Designing a minibinder against a MarR family regulator from Paraburkholderia

An arginine on a target helix, ringed by acidic side chains from the binder, is the most distinctive residue of this site. The target is a MarR family winged helix-turn-helix transcriptional regulator from Paraburkholderia, and the binder is a 71-residue design with two helices. All structures and effects here are computed predictions, with no binding measurements behind them.

Target sequence: MKNFQVTVQSNAETFQLCDCLNFLLPRVHSTLSSMVNHHTIGELGVTGTQSGILCMLSSGKLRLASELARECGIDASSTTRLIDRLEKRRLVTRQRGGRDRRTAHLTLTPEGQAVAARMPAFCTVIMDRALDGFTAHEKRSLTDMLRRILENSEDLA

Starting binder: PLSPAELIEIYLSVAISEVRNAESQIEALIKYAEENGDLDPEVILEDIEELLAQLRSDLETYKQFFVSQMQ

The arginine is target R85. Mutations always refer to the binder, and each step is made on, and compared with, the template, meaning the best design so far.

The first step combines S17E and D47E. In the template, S17 on the first helix hydrogen-bonds to target R27, while D47 on the second hydrogen-bonds to target Q50 and forms a salt bridge with R85. The variant is expected to be a weaker binder. It has no reliable docked position. Longer side chains may overshoot their partners, though either mutation could be responsible.

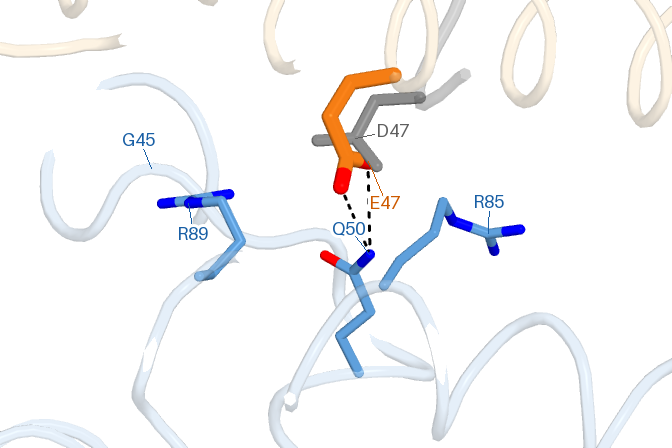
D47E beside target Q50, R85 and R89, with the old side chain in gray, the new one in orange and target residues in blue. Each close-up shows one of several predicted models, with close polar atoms joined by dashes; the description keeps to bonds found in a majority of the models.

Next come Y32H and E46K. Y32, late in the first helix, rests on target L44 and G45; E46, in the second, lies against target R85 and pairs with K88. A much weaker binder is expected, and the model cannot place it with confidence. Lysine may be repelled by those basic neighbours, but this step cannot separate that from the loss of tyrosine.

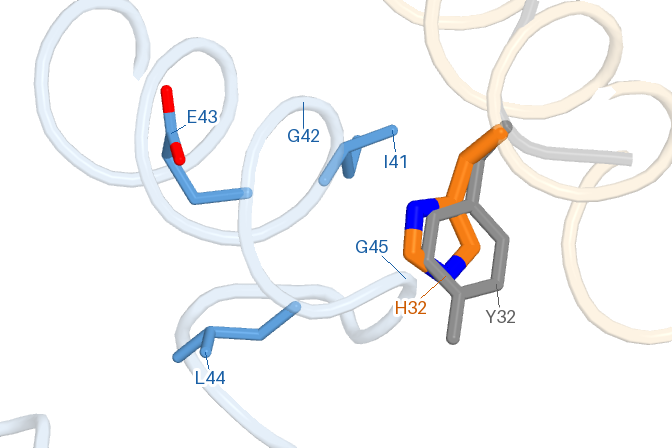
Y32H and the target stretch from I41 to G45.

E9R and Y62N follow. E9, on the first helix, has no lasting target contact, whereas Y62, late in the second, packs against target F23, P26 and R27. Predicted binding is about the same. The new arginine finds no partner, N62 only grazes R27, and binder S17 loses its hydrogen bond to R27. The tyrosine ring seems dispensable.

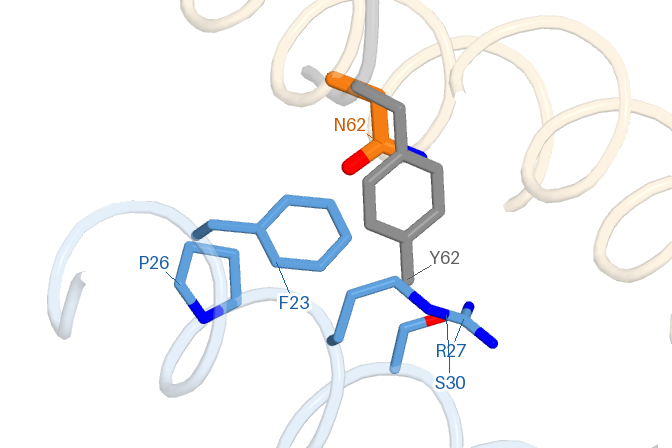
Y62N with target F23, P26, R27 and S30.

E18Q and E50Q replace acids with amides. E18, on the first helix, forms a salt bridge with target R27 and a hydrogen bond with S30. E50, on the second, bridges to target R85, hydrogen-bonds to T47 and Q50, and leans on T47 and L82. This pair is expected to give a much weaker binder, and no trustworthy complex emerges. Glutamine keeps roughly the same shape, so lost charge at one or both positions is the likely cause.

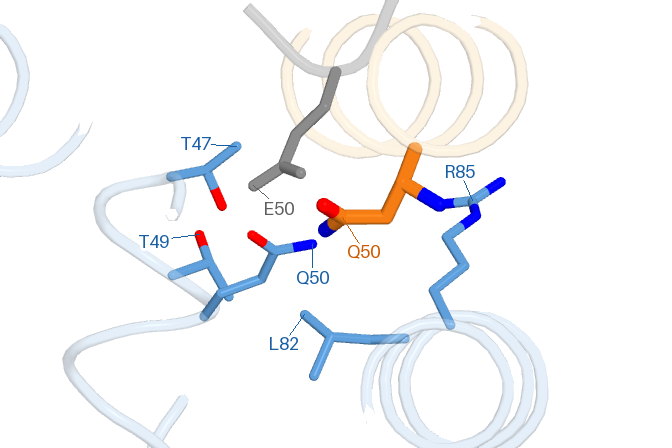
E50Q among target T47, Q50, L82 and R85.

Y32R and Y62Q replace the tyrosines that sit on target L44 and G45 and on target F23, P26 and R27, respectively. The variant is expected to be a comparable binder. R32 keeps the packing and adds hydrogen bonds to the backbone of target G42 and E43, while Q62 merely brushes the old partners. Binder D58 now rests on target S30 without hydrogen-bonding to it. Gains and losses may cancel.

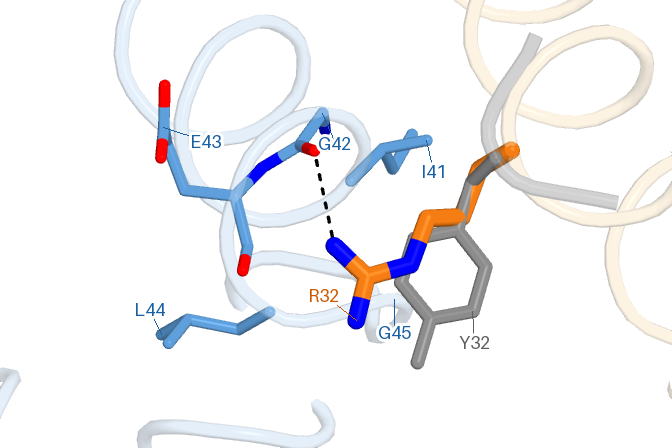
Y32R next to target G42, E43, L44 and G45.

The next step is Y62H alone, at the tyrosine covering target F23, P26 and R27. It is expected to be a stronger binder and becomes the template. H62 keeps P26 and R27 but leaves F23. Binder D58 again trades its hydrogen bond to target S30 for packing, and binder I10 and F65 lose touch with target L17 and C20, respectively. These contacts do not explain the gain. Possibly a compact ring fits better than tyrosine while keeping packing that the amides give up.

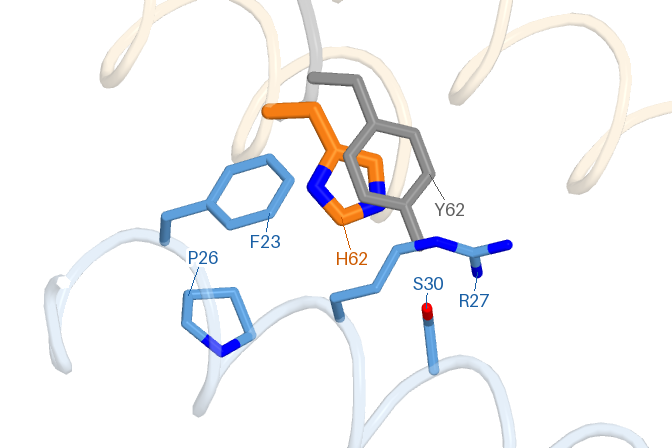
Y62H with target F23, P26, R27 and S30.

R20K, on the first helix, and F66T, near the end of the second, come together. R20 just reaches target F4, and F66 lies on target F23. Little change in binding is expected. Neither replacement holds a target contact, which suggests that both positions are peripheral.

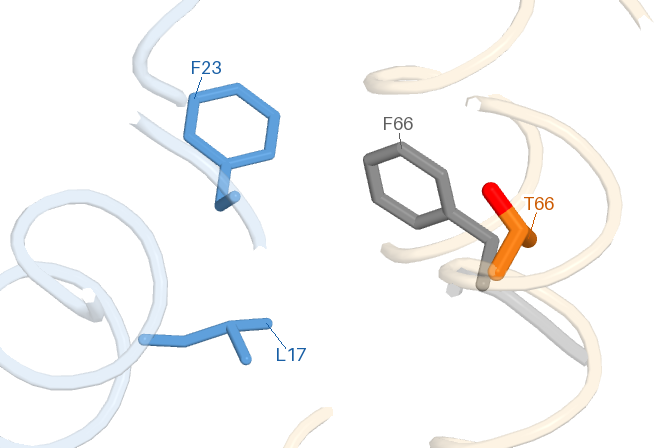
F66T near target L17 and F23.

E50W puts a large aromatic group in place of the glutamate that engages target T47, Q50 and R85. The expectation is a much weaker binder. No dependable pose is found; tryptophan cannot form the salt bridge and may also crowd this polar site.

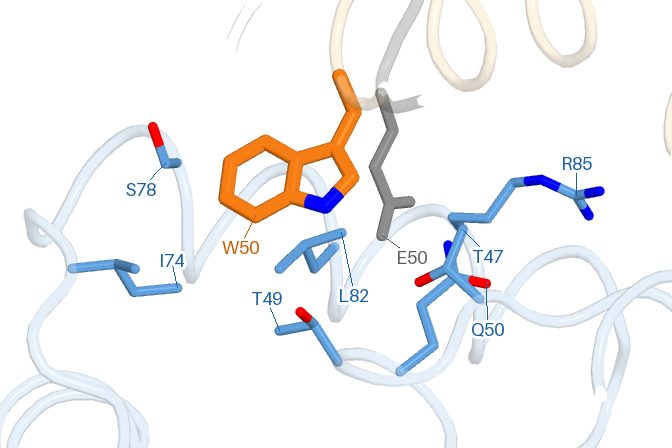
E50W with target T47, Q50, L82 and R85.

D47A and F65H both fall on the second helix, where D47 bonds with target Q50 and R85, and F65 packs against target N22 and F23. The variant is expected to be a much weaker binder, and its placement is uncertain. Losing an acid at R85, losing hydrophobic packing, or both could account for this.

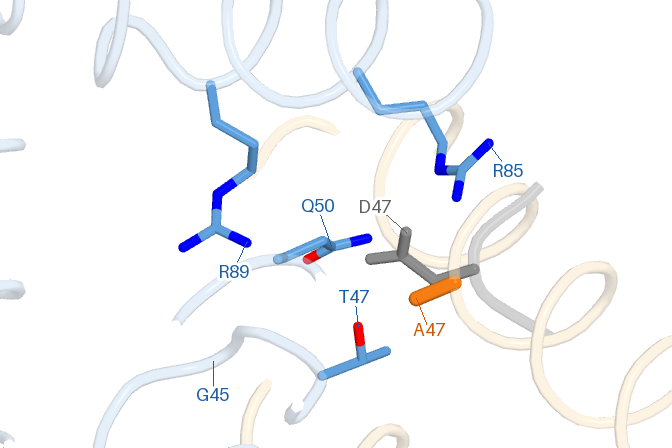
D47A, overlaid on the template's pose, near target Q50, R85 and R89.

Q25E and A28L sit a turn apart on the first helix. Q25 packs against and hydrogen-bonds to target S34 and N37, and A28 touches target I41. Together they are expected to make a stronger binder, which becomes the template. E25 keeps the glutamine's contacts and also reaches target H38, and L28 packs on H38 in place of I41. Binder S24 gains packing on H38 too, as does binder L51 on target T47. Fuller coverage of the histidine probably helps, but neither mutation can be credited alone.

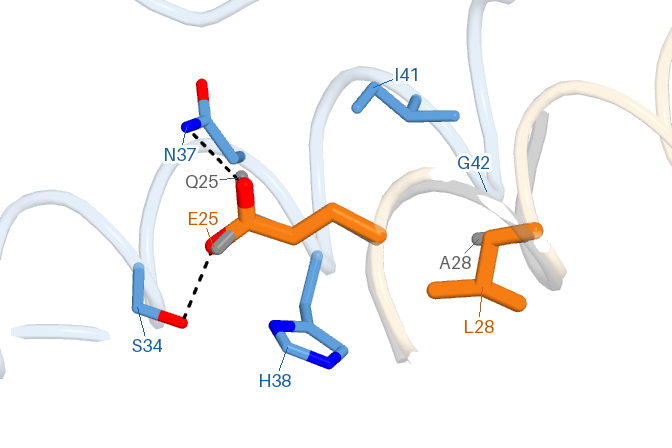
Q25E and A28L along target S34, N37, H38 and I41.

E46K is now tried by itself, at the glutamate lying against target R85. It is expected to be a much weaker binder, with no convincing docked arrangement. This mutation could therefore explain the earlier result with Y32H, most likely by putting positive charge beside target R85 and K88.

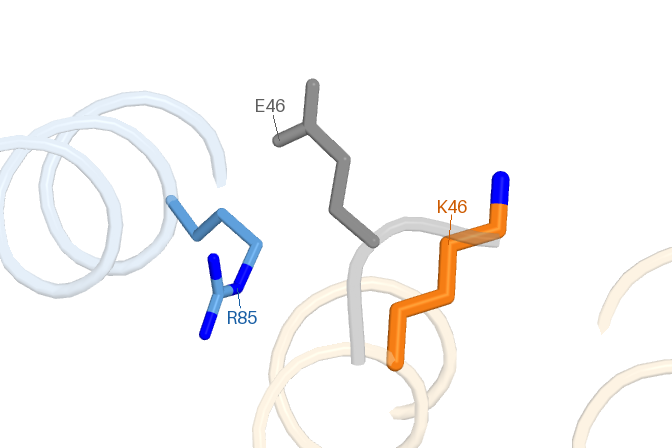
E46K, overlaid on the template's pose, beside target R85.

P1G changes the binder's first residue, a loop proline with no steady hold on the target. Expected binding is essentially unchanged. Glycine makes no contact either, as suits a position outside the interface.

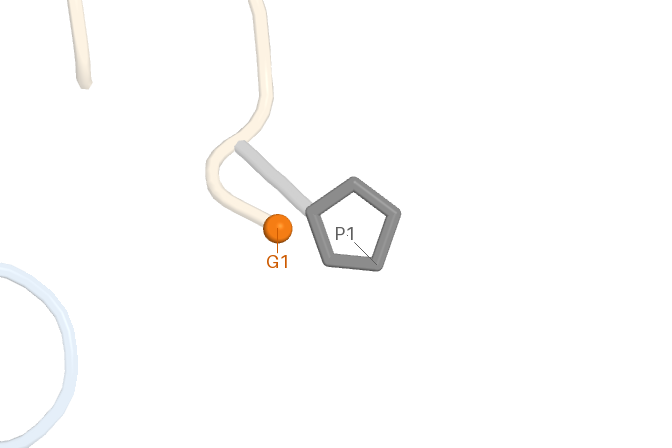
P1G, with no target residue close enough to draw.

E50A trims the glutamate held among target T47, Q50, L82 and R85. A much weaker binder is expected. Alanine keeps none of those contacts. Binder L28 gains target I41, but binder E25 loses packing on target S34, Q54 its hydrogen bond to target N37, and D58 its packing on target S30. Since both small and large replacements fare poorly, the missing carboxylate probably matters more than size.

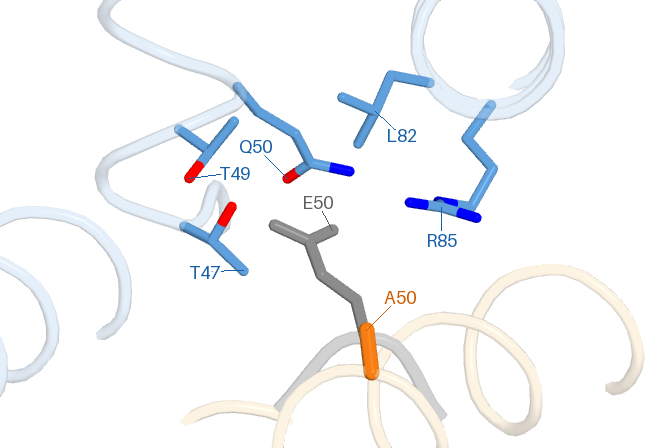
E50A with target T47, Q50, L82 and R85.

L39Y alters the loop between the binder's helices, where leucine rests on target R89. The variant is expected to be a similar binder. Tyrosine keeps that packing and hydrogen-bonds to R89 and the backbone of target G45, while binder E46 gains a salt bridge with R85. Bonds at this edge may do little more than replace those to water.

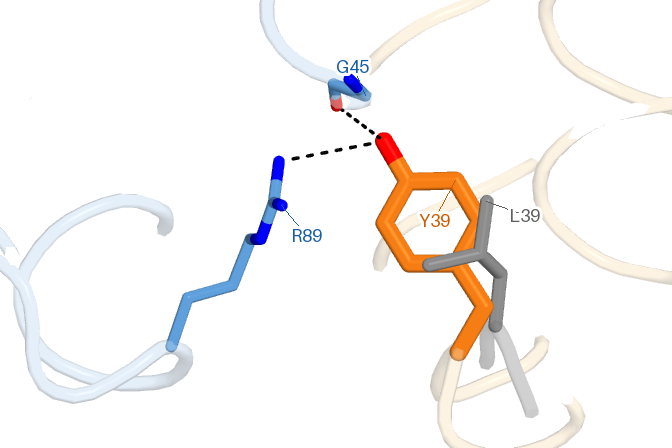
L39Y with target G45 and R89.

D58N neutralizes a second-helix aspartate that lies against target S30. No appreciable change in binding is predicted. Asparagine packs the same way, and binder E46 again bridges to target R85. With a neutral partner, the charge at 58 appears unnecessary.

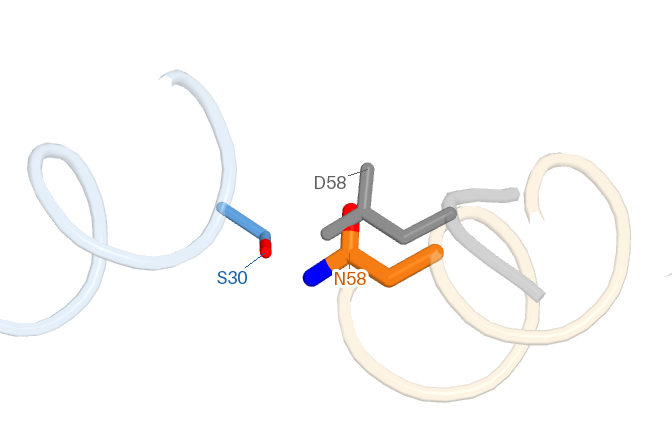
D58N beside target S30.

L2I and E46R are paired next. L2, in the binder's opening loop, touches target F15, and E46 lies on target R85. This is expected to be a much weaker binder, and it cannot be docked with confidence. L2I is not tested alone, but the result fits the repulsion inferred for lysine at 46.

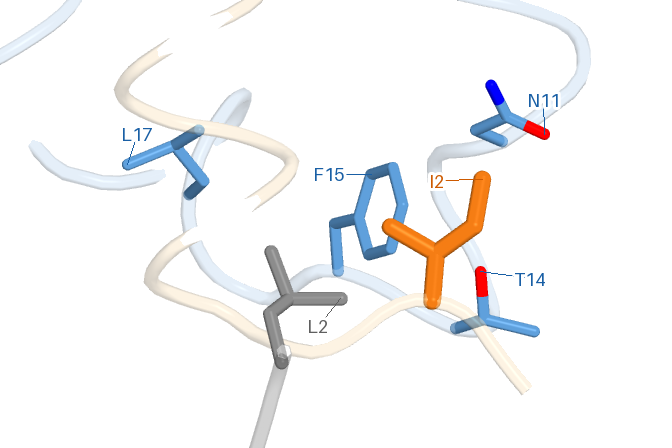
L2I, overlaid on the template's pose, near target F15 and L17.

V14I enlarges a first-helix valine that packs against target F4, F23 and R27. The variant is expected to be an equivalent binder. Isoleucine keeps F23 and R27 but loses F4; binder Y32 gains target E43, and binder E25 loses packing on target S34. The patch seems to accept either branched side chain.

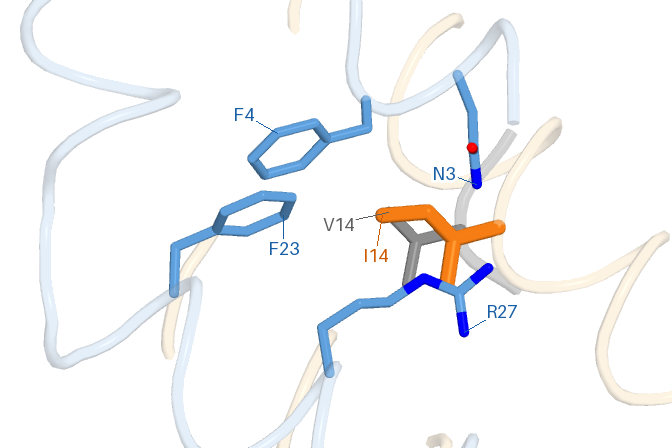
V14I with target F4, F23 and R27.

The best design carries Q25E, A28L and Y62H. It is expected to be a much stronger binder than the starting design, and its interface is modelled with confidence.

Final binder: PLSPAELIEIYLSVAISEVRNAESEIELLIKYAEENGDLDPEVILEDIEELLAQLRSDLETHKQFFVSQMQ

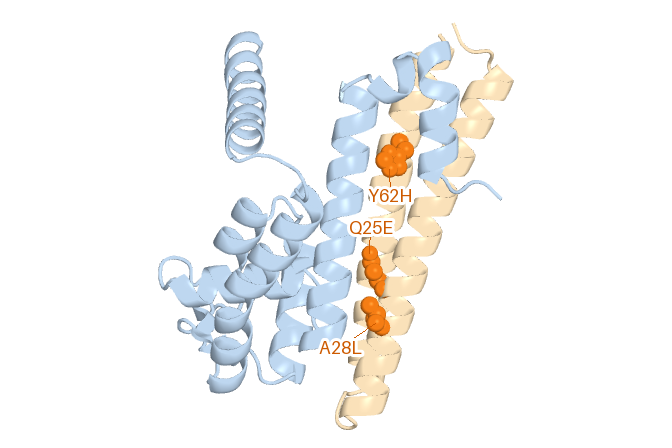
The final complex, with the target in pale blue, the binder in pale orange and the mutated side chains as orange spheres.

The predictions favor, above all, an acidic face toward target R85: glutamate at binder position 50, no positive charge at 46, and probably aspartate at 47, although that position is only tested in pairs. Binder S17 and E18, which meet target R27, and F65, on target F23, are prudent to keep on similarly indirect evidence. The predictions also favor binder E25 and L28 together around target H38, and histidine at 62 against target P26 and R27. Binder positions 1, 14, 39 and 58 tolerate the replacements tried, without predicted gain. The changes to avoid are those that remove the carboxylate at 50 or bring lysine or arginine to 46.